The target is a CBM-cenC domain-containing protein from Mesorhizobium sp.; the chain used here may be one domain of it.

Target sequence: MRAALRTVLFSRGFGPELITNGTFDTDLTGWTDSDTGTGESTWSAGAMRLVGVDASNRARRSQVKTLVSGRTYRITFDYVASSGAASIAVGTAVGSASMVSISGPLGIGFFVASQTSVTITAMTGSGGGDVTFDNITLKEQL

The binder is a nanobody, with residues numbered sequentially along the chain. Starting design: QVQLQESGGGLVQAGGSLRLSCAASGNTRGLRIMGWYRQAPGKEREFVAAITIRGLTAYADSVKGRFTISRDNAKNTVYLQMNSLKPEDTAVYYCASGSGLYWGQGTQVTVSS

Structure prediction before any mutation:
Amino acid sequence: MRAALRTVLFSRGFGPELITNGTFDTDLTGWTDSDTGTGESTWSAGAMRLVGVDASNRARRSQVKTLVSGRTYRITFDYVASSGAASIAVGTAVGSASMVSISGPLGIGFFVASQTSVTITAMTGSGGGDVTFDNITLKEQL
Amino acid sequence: QVQLQESGGGLVQAGGSLRLSCAASGNTRGLRIMGWYRQAPGKEREFVAAITIRGLTAYADSVKGRFTISRDNAKNTVYLQMNSLKPEDTAVYYCASGSGLYWGQGTQVTVSS
Repeated sequence: MRAALRTVLFSRGFGPELITNGTFDTDLTGWTDSDTGTGESTWSAGAMRLVGVDASNRARRSQVKTLVSGRTYRITFDYVASSGAASIAVGTAVGSASMVSISGPLGIGFFVASQTSVTITAMTGSGGGDVTFDNITLKEQL
Repeated sequence: QVQLQESGGGLVQAGGSLRLSCAASGNTRGLRIMGWYRQAPGKEREFVAAITIRGLTAYADSVKGRFTISRDNAKNTVYLQMNSLKPEDTAVYYCASGSGLYWGQGTQVTVSS
């Protein structure tokens, strides 16, 4: 009884993890450096740290995923800003937020993939920021 | 499911010190960035301090130099050492995960002049 009910409830959950290196245990492998100007994206103490100054000087890291157009996905992440702000943007290219942009206070968002090639960008805001991300996940909502 | 429980709050005179603790239980594997927030009566909840799994820290400007966040990963516990306390530090202090999805119930800190 409980096993069958638990299976039904959790099988409506989510597919497998789709992010490459979302916990940053040793480095930022899998996350392309797309910093602009004086923006700095670095590995720091088991996390991804983004330091940006303004709209022309952004820290940015991105990952391209092949998804199924028309399906719904959930992205989650840990996030702390010592100053300013940053977001996770999901779209058609580096920095594009055409599918979703999540800047908090909750590190969770949903989107429908509008095409198969989807770019996930962590980036500092136009006003700059010193922000740390960890535990970034992407899963299909089943 | 994760539960966060704060402790160590209380009444203290200005200039004094308190140490808050946040014990995490349940499925704690996803608790990588942890933080402290506070809310004074009639005000919005505000960020105080945060720490990554390997010890990188961040602080609100209002507490830099006075507060220190630390963690003991073996105990799944995060600490906030609060020194040189001021009446404006009076608030309910909350422990939270970096995603903002998990929050403790809060512990009251009252700083008298």

Everything below, structures and outcomes alike, is computed rather than measured: the verdicts are predictions of binding taken from a model's own judgement of the interface.

Trial 1 builds Arg32→Lys/Leu56→Ile/Leu101→Glu from the starting design, which serves as the first reference. Toward the target, it is predicted to be a far weaker binder, so the reference stands. In the reference, Arg32 in CDR1 forms salt bridges with the target's Asp25 and Asp134, and its side chain hydrogen-bonds to the backbone of Thr23. Leu56 in CDR2 makes only light contact, near Ser44 and Thr132, while Leu101 in CDR3 rests against Leu106. The model finds no trustworthy placement for the variant, so its new contacts can't be read. Trading greasy Leu101 for a charge beside Leu106 may contribute, but the substitutions are not separated.

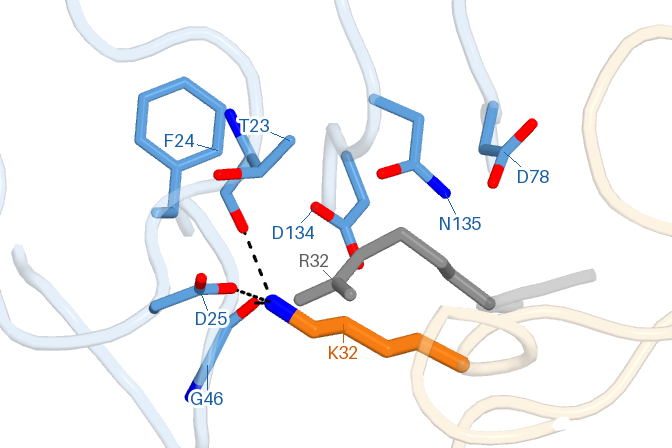
Close-up of Arg32→Lys near the target's Asp25, Asp134 and Asn135, with the old side chain gray, the new one orange and the target's residues blue. Each close-up shows one of several predicted models, with close polar atoms joined by dashes; the text goes by what most predictions agree on, which may be fewer bonds.

Trial 2 tests Gly30→His/Arg32→Tyr/Thr52→Ile. Per the model, binding relative to the reference moves sharply downward, and nothing is carried forward. Gly30, in CDR1, offers a backbone hydrogen bond to the target's Asn135; Arg32 holds the acidic pair described above; Thr52, in CDR2, grazes Ala45, Ala47 and Thr132. Again the variant has no reliable pose. Tyrosine cannot replace arginine's positive charge opposite Asp25 and Asp134, which is a plausible part of the loss, though the other changes may share it.

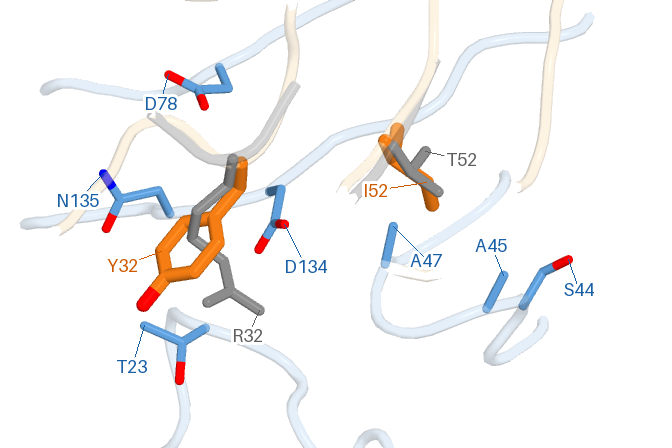
Arg32→Tyr and Thr52→Ile, with the variant laid onto the earlier design's pose, near the target's Asp134, Asn135 and Ala47.

Trial 3 makes one substitution in CDR2, Ile53→Leu. Relative to the reference, it is predicted to make the interaction with the target stronger, and Leu53 is carried forward. The contacts do not explain why. Ile53 has only a glancing contact with the target's Asp134, and Leu53 has no steady contact at all. The one gain lies elsewhere, where Ser99 in CDR3 now rests against Gly107. Any benefit is therefore probably indirect.

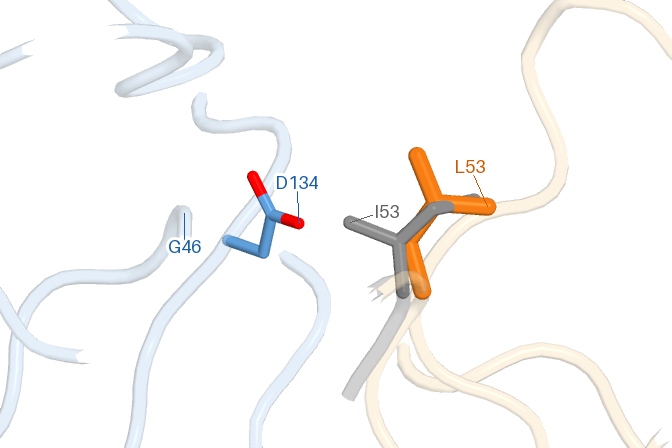
Close-up of Ile53→Leu, with the target's Gly46 and Asp134.

Trial 4 changes another CDR2 residue, Leu56→Ile. The binder's grip on the target is predicted to be loosened, so Leu56 stays. Leucine lightly touches the target's Ser44 and Thr132; isoleucine instead lightly touches Ser82, and Ser99 loses its packing against Gly107. The two side chains are equally greasy and equal in size, so the difference is presumably one of shape, but such faint contacts make that a tentative reading.

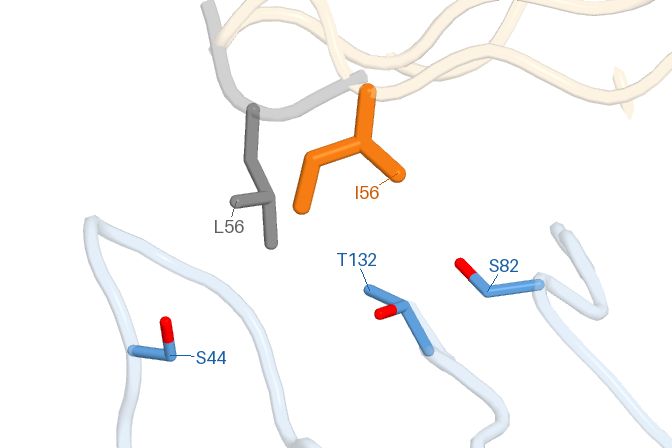
Close-up of Leu56→Ile, with the target's Ser44, Ser82 and Thr132.

Trial 5 turns to CDR3 with Gly100→Leu. If I had to sum up its predicted effect in a word, it'd be better, and by a wide margin; Leu100 joins the reference. Glycine has no side chain and only brushes the target's Leu106. Leucine settles against Pro105, at the cost of Ser99's packing on Gly107. The likely reason is simple: a greasy side chain now covers a nonpolar part of the target that glycine left exposed. As the only change, it can take the credit.

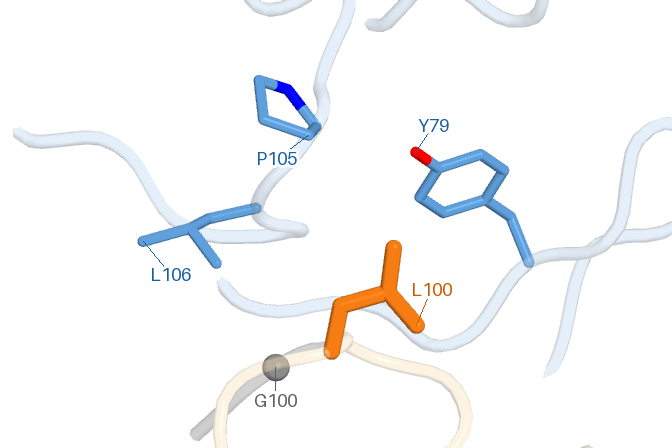
Close-up of Gly100→Leu, with the target's Tyr79, Pro105 and Leu106.

Trial 6 combines Arg32→Lys/Ala58→Asn/Ser99→Gly. Toward the target, the variant is predicted to be the weaker binder, and the reference is unchanged. Lys32 keeps the salt bridges with the target's Asp25 and Asp134, and its side chain hydrogen-bonds to the backbone of Gly46 as well as Thr23. Asn58, in CDR2, gains a side-chain hydrogen bond to the backbone of Ala81, where alanine made only light contact. Gly99 keeps its backbone bond to Asp78 but loses the one to Gly107. The whole pose shifts: Phe47 moves from Val80 to Pro105, and Ile33 loses its backbone bond to Asp78. Those losses may outweigh the gains, but no single substitution can be blamed.

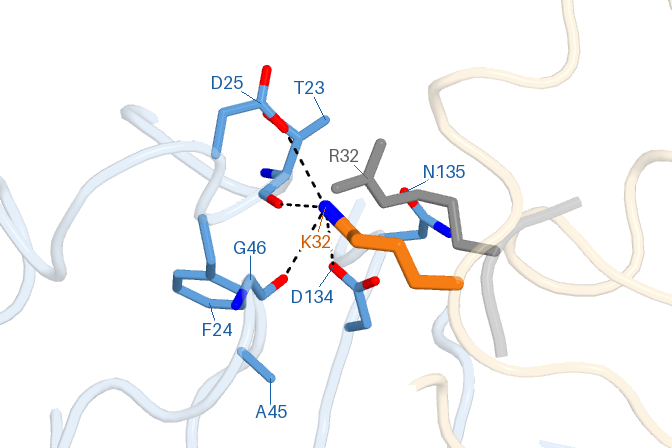
Close-up of Arg32→Lys, with the target's Thr23, Asp25, Gly46 and Asp134.

Trial 7 carries Arg32→Tyr/Ile33→Lys/Thr52→Ser. Per the model, binding moves far downward from the reference, and all three substitutions are dropped. Ile33, in CDR1, sits against the target's Asp78, Tyr79 and Asp134 and also gives a backbone hydrogen bond to Asp78. Arg32 holds its acidic partners, and Thr52 contributes little. No dependable pose emerges. Tyrosine again lacks the charge that Arg32 supplies, which may matter here, though the trial cannot isolate it.

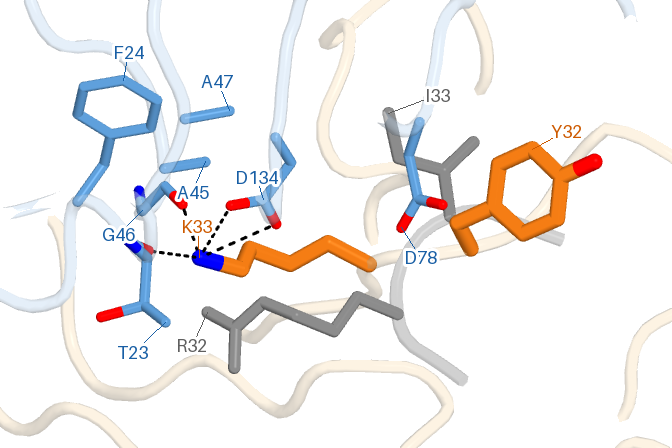
Close-up of Arg32→Tyr and Ile33→Lys, with the target's Thr23, Asp78 and Asp134.

Trial 8 tries Arg54→Thr/Ser99→Gly/Leu101→Glu. Relative to the reference, it is predicted to make the interaction with the target stronger, and all three substitutions are kept. Arg54, in CDR2, gives up a side-chain hydrogen bond to the backbone of the target's Asp25, and Thr54 merely grazes Ala45. Gly99 makes backbone bonds to Thr76 and Asp78 but not Gly107. Glu101 trades Leu106 and Ile108 for salt bridges with Arg74 and Lys139. The pose shifts, and Arg32 now also bonds to the backbone of Gly46. Glutamate's attraction to two basic residues is the likeliest gain, yet the credit belongs to the set.

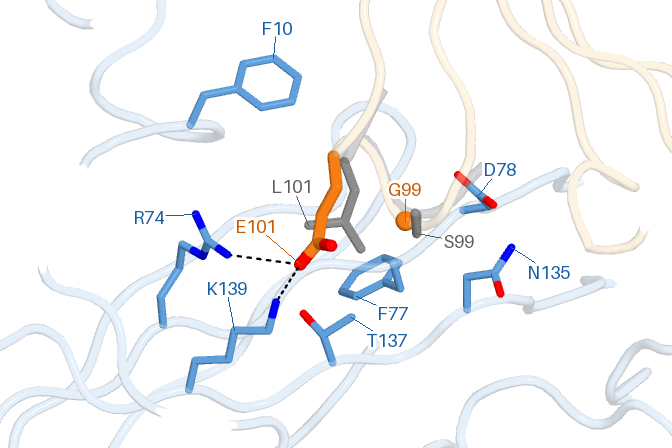
Ser99→Gly and Leu101→Glu, with the old binder laid onto the new pose, near the target's Arg74, Asp78 and Lys139.

Trial 9 puts Ile51→Pro/Gly99→Asn/Tyr102→Phe into the new reference. The binder's grip on the target is predicted to be greatly loosened, and none of the three is kept. Ile51, in CDR2, only skims the target's Val80, and Tyr102, in CDR3, has no steady contact. Gly99 matters more, through its backbone bonds to Thr76 and Asp78. With no credible pose for the variant, the cause stays open; proline's rigidity and the added side chain at 99 are both reasonable suspects.

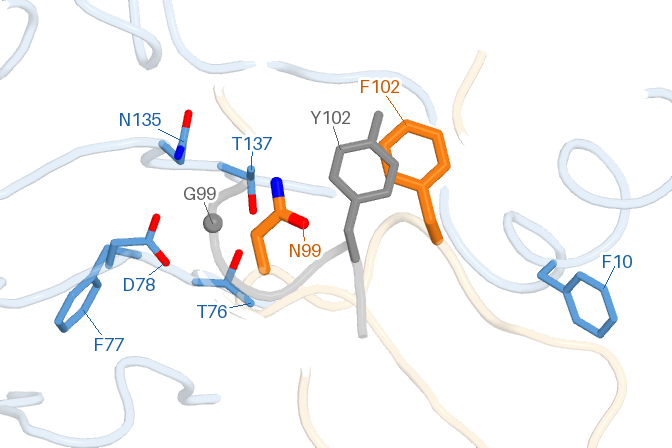
Close-up of Gly99→Asn and Tyr102→Phe, with the target's Thr76, Asp78 and Asn135.

Trial 10 isolates Ala58→Asn. If I had to sum up its predicted effect in a word, it'd be neutral, and Ala58 remains in the reference. Alanine lightly touches the target's Val80 and Ala81; asparagine lies more firmly against Ala81, and Ile33 picks up Tyr79. These extra contacts bring no predicted advantage, perhaps because a polar side chain gains little from resting against a small nonpolar one.

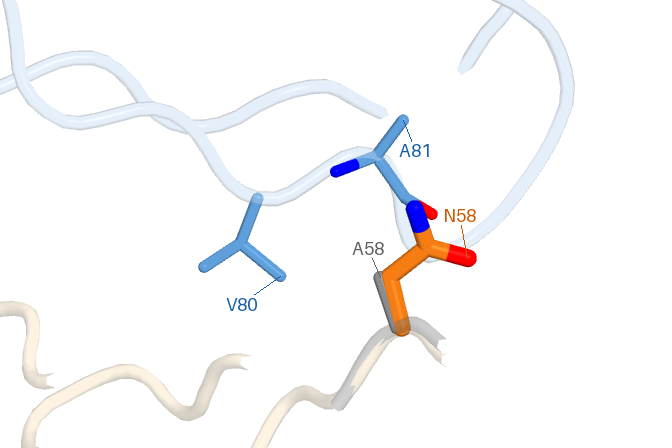
Close-up of Ala58→Asn, with the target's Val80 and Ala81.

Trial 11 joins Arg32→Lys/Thr52→Arg/Leu100→Ile. Toward the target, the variant is predicted to be much the weaker binder, so the reference holds. Since the pose shift, Thr52 sits against the target's Val80 and Thr132, while Leu100 gives a backbone bond to Asp78 and lies on Leu106 and Gly107. The model cannot place the variant with confidence. A long, charged arginine suits the nonpolar surface of Val80 poorly, which may be one cause among several.

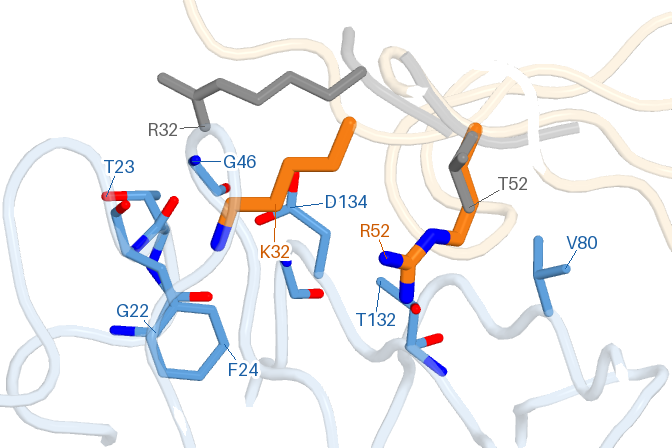
Arg32→Lys and Thr52→Arg, with the variant laid onto the earlier design's pose, near the target's Gly46, Val80 and Thr132.

Trial 12 tests Arg32→Lys/Ala58→Asn/Leu100→Gly. Per the model, binding relative to the reference moves downward, and nothing is adopted. Lys32 keeps arginine's hydrogen bonds and salt bridges, and Asn58 rests on the target's Ala81 as before. Gly100, however, loses the backbone bond to Asp78 and the contacts with Leu106 and Gly107, and nearby Glu101 loses its salt bridges to Arg74 and Lys139. New contacts from Ile33, Leu53 and Leu56 do not make up for this. Removing leucine's greasy side chain is the likeliest fault, in keeping with the gain it brought when added alone, although Lys32 may contribute.

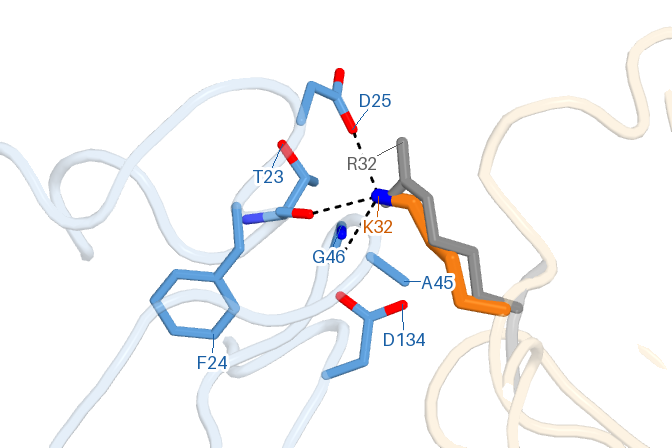
Close-up of Arg32→Lys, with the target's Thr23, Asp25, Gly46 and Asp134.

Trial 13 makes a single substitution, Thr52→Phe. Relative to the reference, it is predicted to make the interaction with the target far weaker, and Thr52 is retained. Threonine rests on the target's Val80 and Thr132. No trustworthy pose shows what phenylalanine does instead. It is much bulkier, and this version of the interface may not accommodate it.

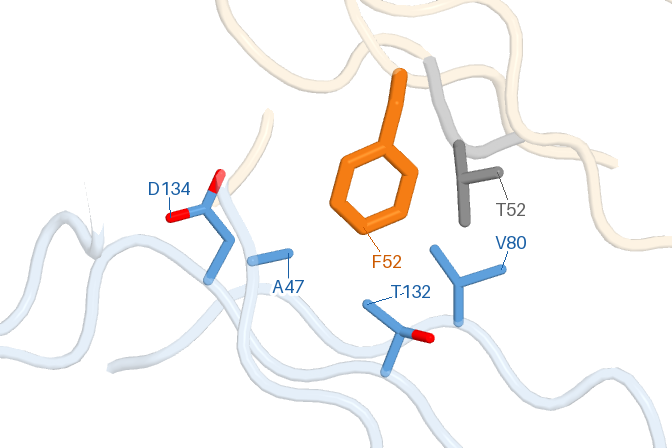
Close-up of Thr52→Phe, with the target's Ala47, Val80 and Thr132.

Trial 14 brings together Gly30→Arg/Thr52→Phe/Ala58→Asn. The binder's grip on the target is predicted to be tightened, and all three substitutions enter the reference. Arg30 keeps the backbone bond to the target's Asn135 and adds a salt bridge with Asp25, which Arg29 now reaches too. Phe52 lies across Ala45, Ala47, Val80 and Thr132, and the side chain of Asn58 bonds to the backbone of Ala81. The new charge pairing and the greasy cover both look favorable. Still, Phe52 did badly alone and Asn58 did nothing alone, so the gain belongs to the combination, and Arg30 has not been tested by itself.

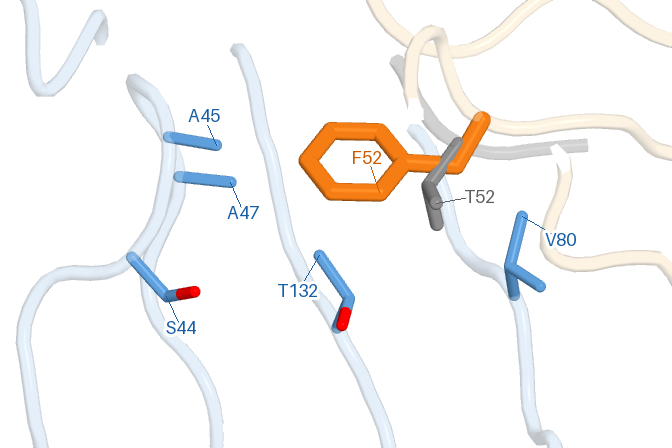
Close-up of Thr52→Phe, with the target's Ala45, Ala47, Val80 and Thr132.

Trial 15 introduces Arg32→Lys/Ile51→Leu/Ser97→Tyr. If I had to sum up its predicted effect in a word, it'd be worse, and heavily so; the reference is untouched. Lys32 again preserves the polar contacts of Arg32, and Leu51 adds only a faint touch on the target's Val80. Tyr97, in CDR3, moves onto Asn135, where serine had lightly touched Asp78. Meanwhile Gly99 loses its backbone bond to Thr76, and Leu100 loses its own to Asp78 along with its packing on Gly107. The bulky tyrosine may be disturbing its neighbors, but the trial does not prove it.

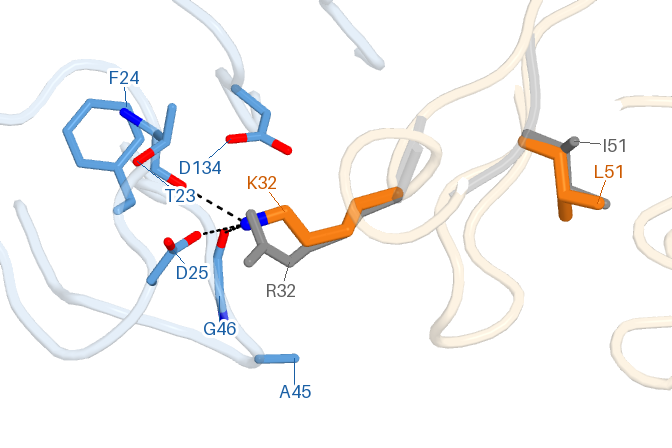
Close-up of Arg32→Lys and Ile51→Leu, with the target's Thr23, Asp25, Gly46 and Asp134.

Trial 16 changes only Gly99→Gln. Toward the target, the variant is predicted to be a far weaker binder, and Gly99 stays. The backbone bond to the target's Asp78 survives, but the one to Thr76 goes. The new side chain lies on Asn135, while Leu100 loses its backbone bond to Asp78 and its contact with Gly107, and Ile33 loses Asp134. A large side chain probably crowds this tight stretch of CDR3.

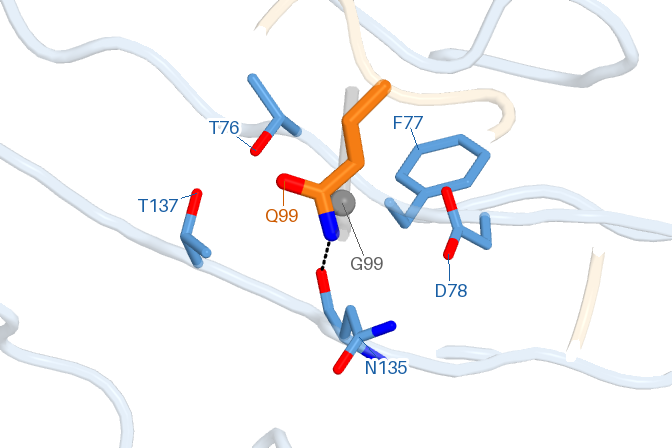
Close-up of Gly99→Gln, with the target's Thr76, Asp78 and Asn135.

The overall best is therefore the design from trial 14, predicted to bind far better than the starting one: QVQLQESGGGLVQAGGSLRLSCAASGNTRRLRIMGWYRQAPGKEREFVAAIFLTGLTNYADSVKGRFTISRDNAKNTVYLQMNSLKPEDTAVYYCASGGLEYWGQGTQVTVSS

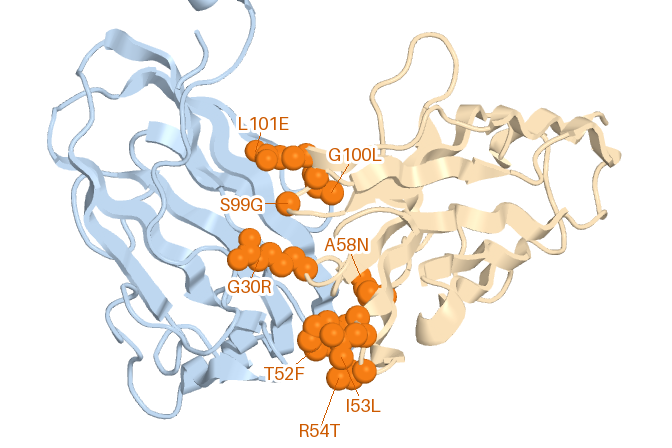
The whole final complex, with the target pale blue, the binder pale orange and the side chains that differ from the start shown as orange spheres.

For this target, the predictions favor a positively charged CDR1 facing Asp25 and Asp134. Arg32 is the anchor. Lysine can copy its polar contacts, yet every variant carrying Lys32 or Tyr32 loses, always alongside other changes, so keeping arginine is prudent rather than proven. Arg30 looks useful beside it, with the same caution. Ile33 should probably stay greasy, as it is surrounded by Asp78, Tyr79, Val80 and Thr132; its only replacement, lysine, failed in company.

CDR3 gives the clearest lessons. Position 100 wants leucine, which helped greatly alone by covering the nonpolar stretch around Pro105 and Leu106; glycine and isoleucine there belonged to losing sets. Position 99 wants to stay small, ideally glycine, so that the backbone can reach Thr76 and Asp78; glutamine alone was costly. At 101, glutamate can pair with Arg74 and Lys139, but it also sits near the target's Glu17, a like charge to watch, and it failed in an earlier combination.

In CDR2, position 52 can use a broad aromatic over Ala45, Ala47 and Val80, but only with the right partners. Asn58 is harmless alone and may help in that setting. Leucine is preferred at 53 and 56, for reasons the contacts leave unclear. What to avoid, on these predictions, is bulk at 99, loss of the greasy side chain at 100, and judging Phe52 apart from its surroundings.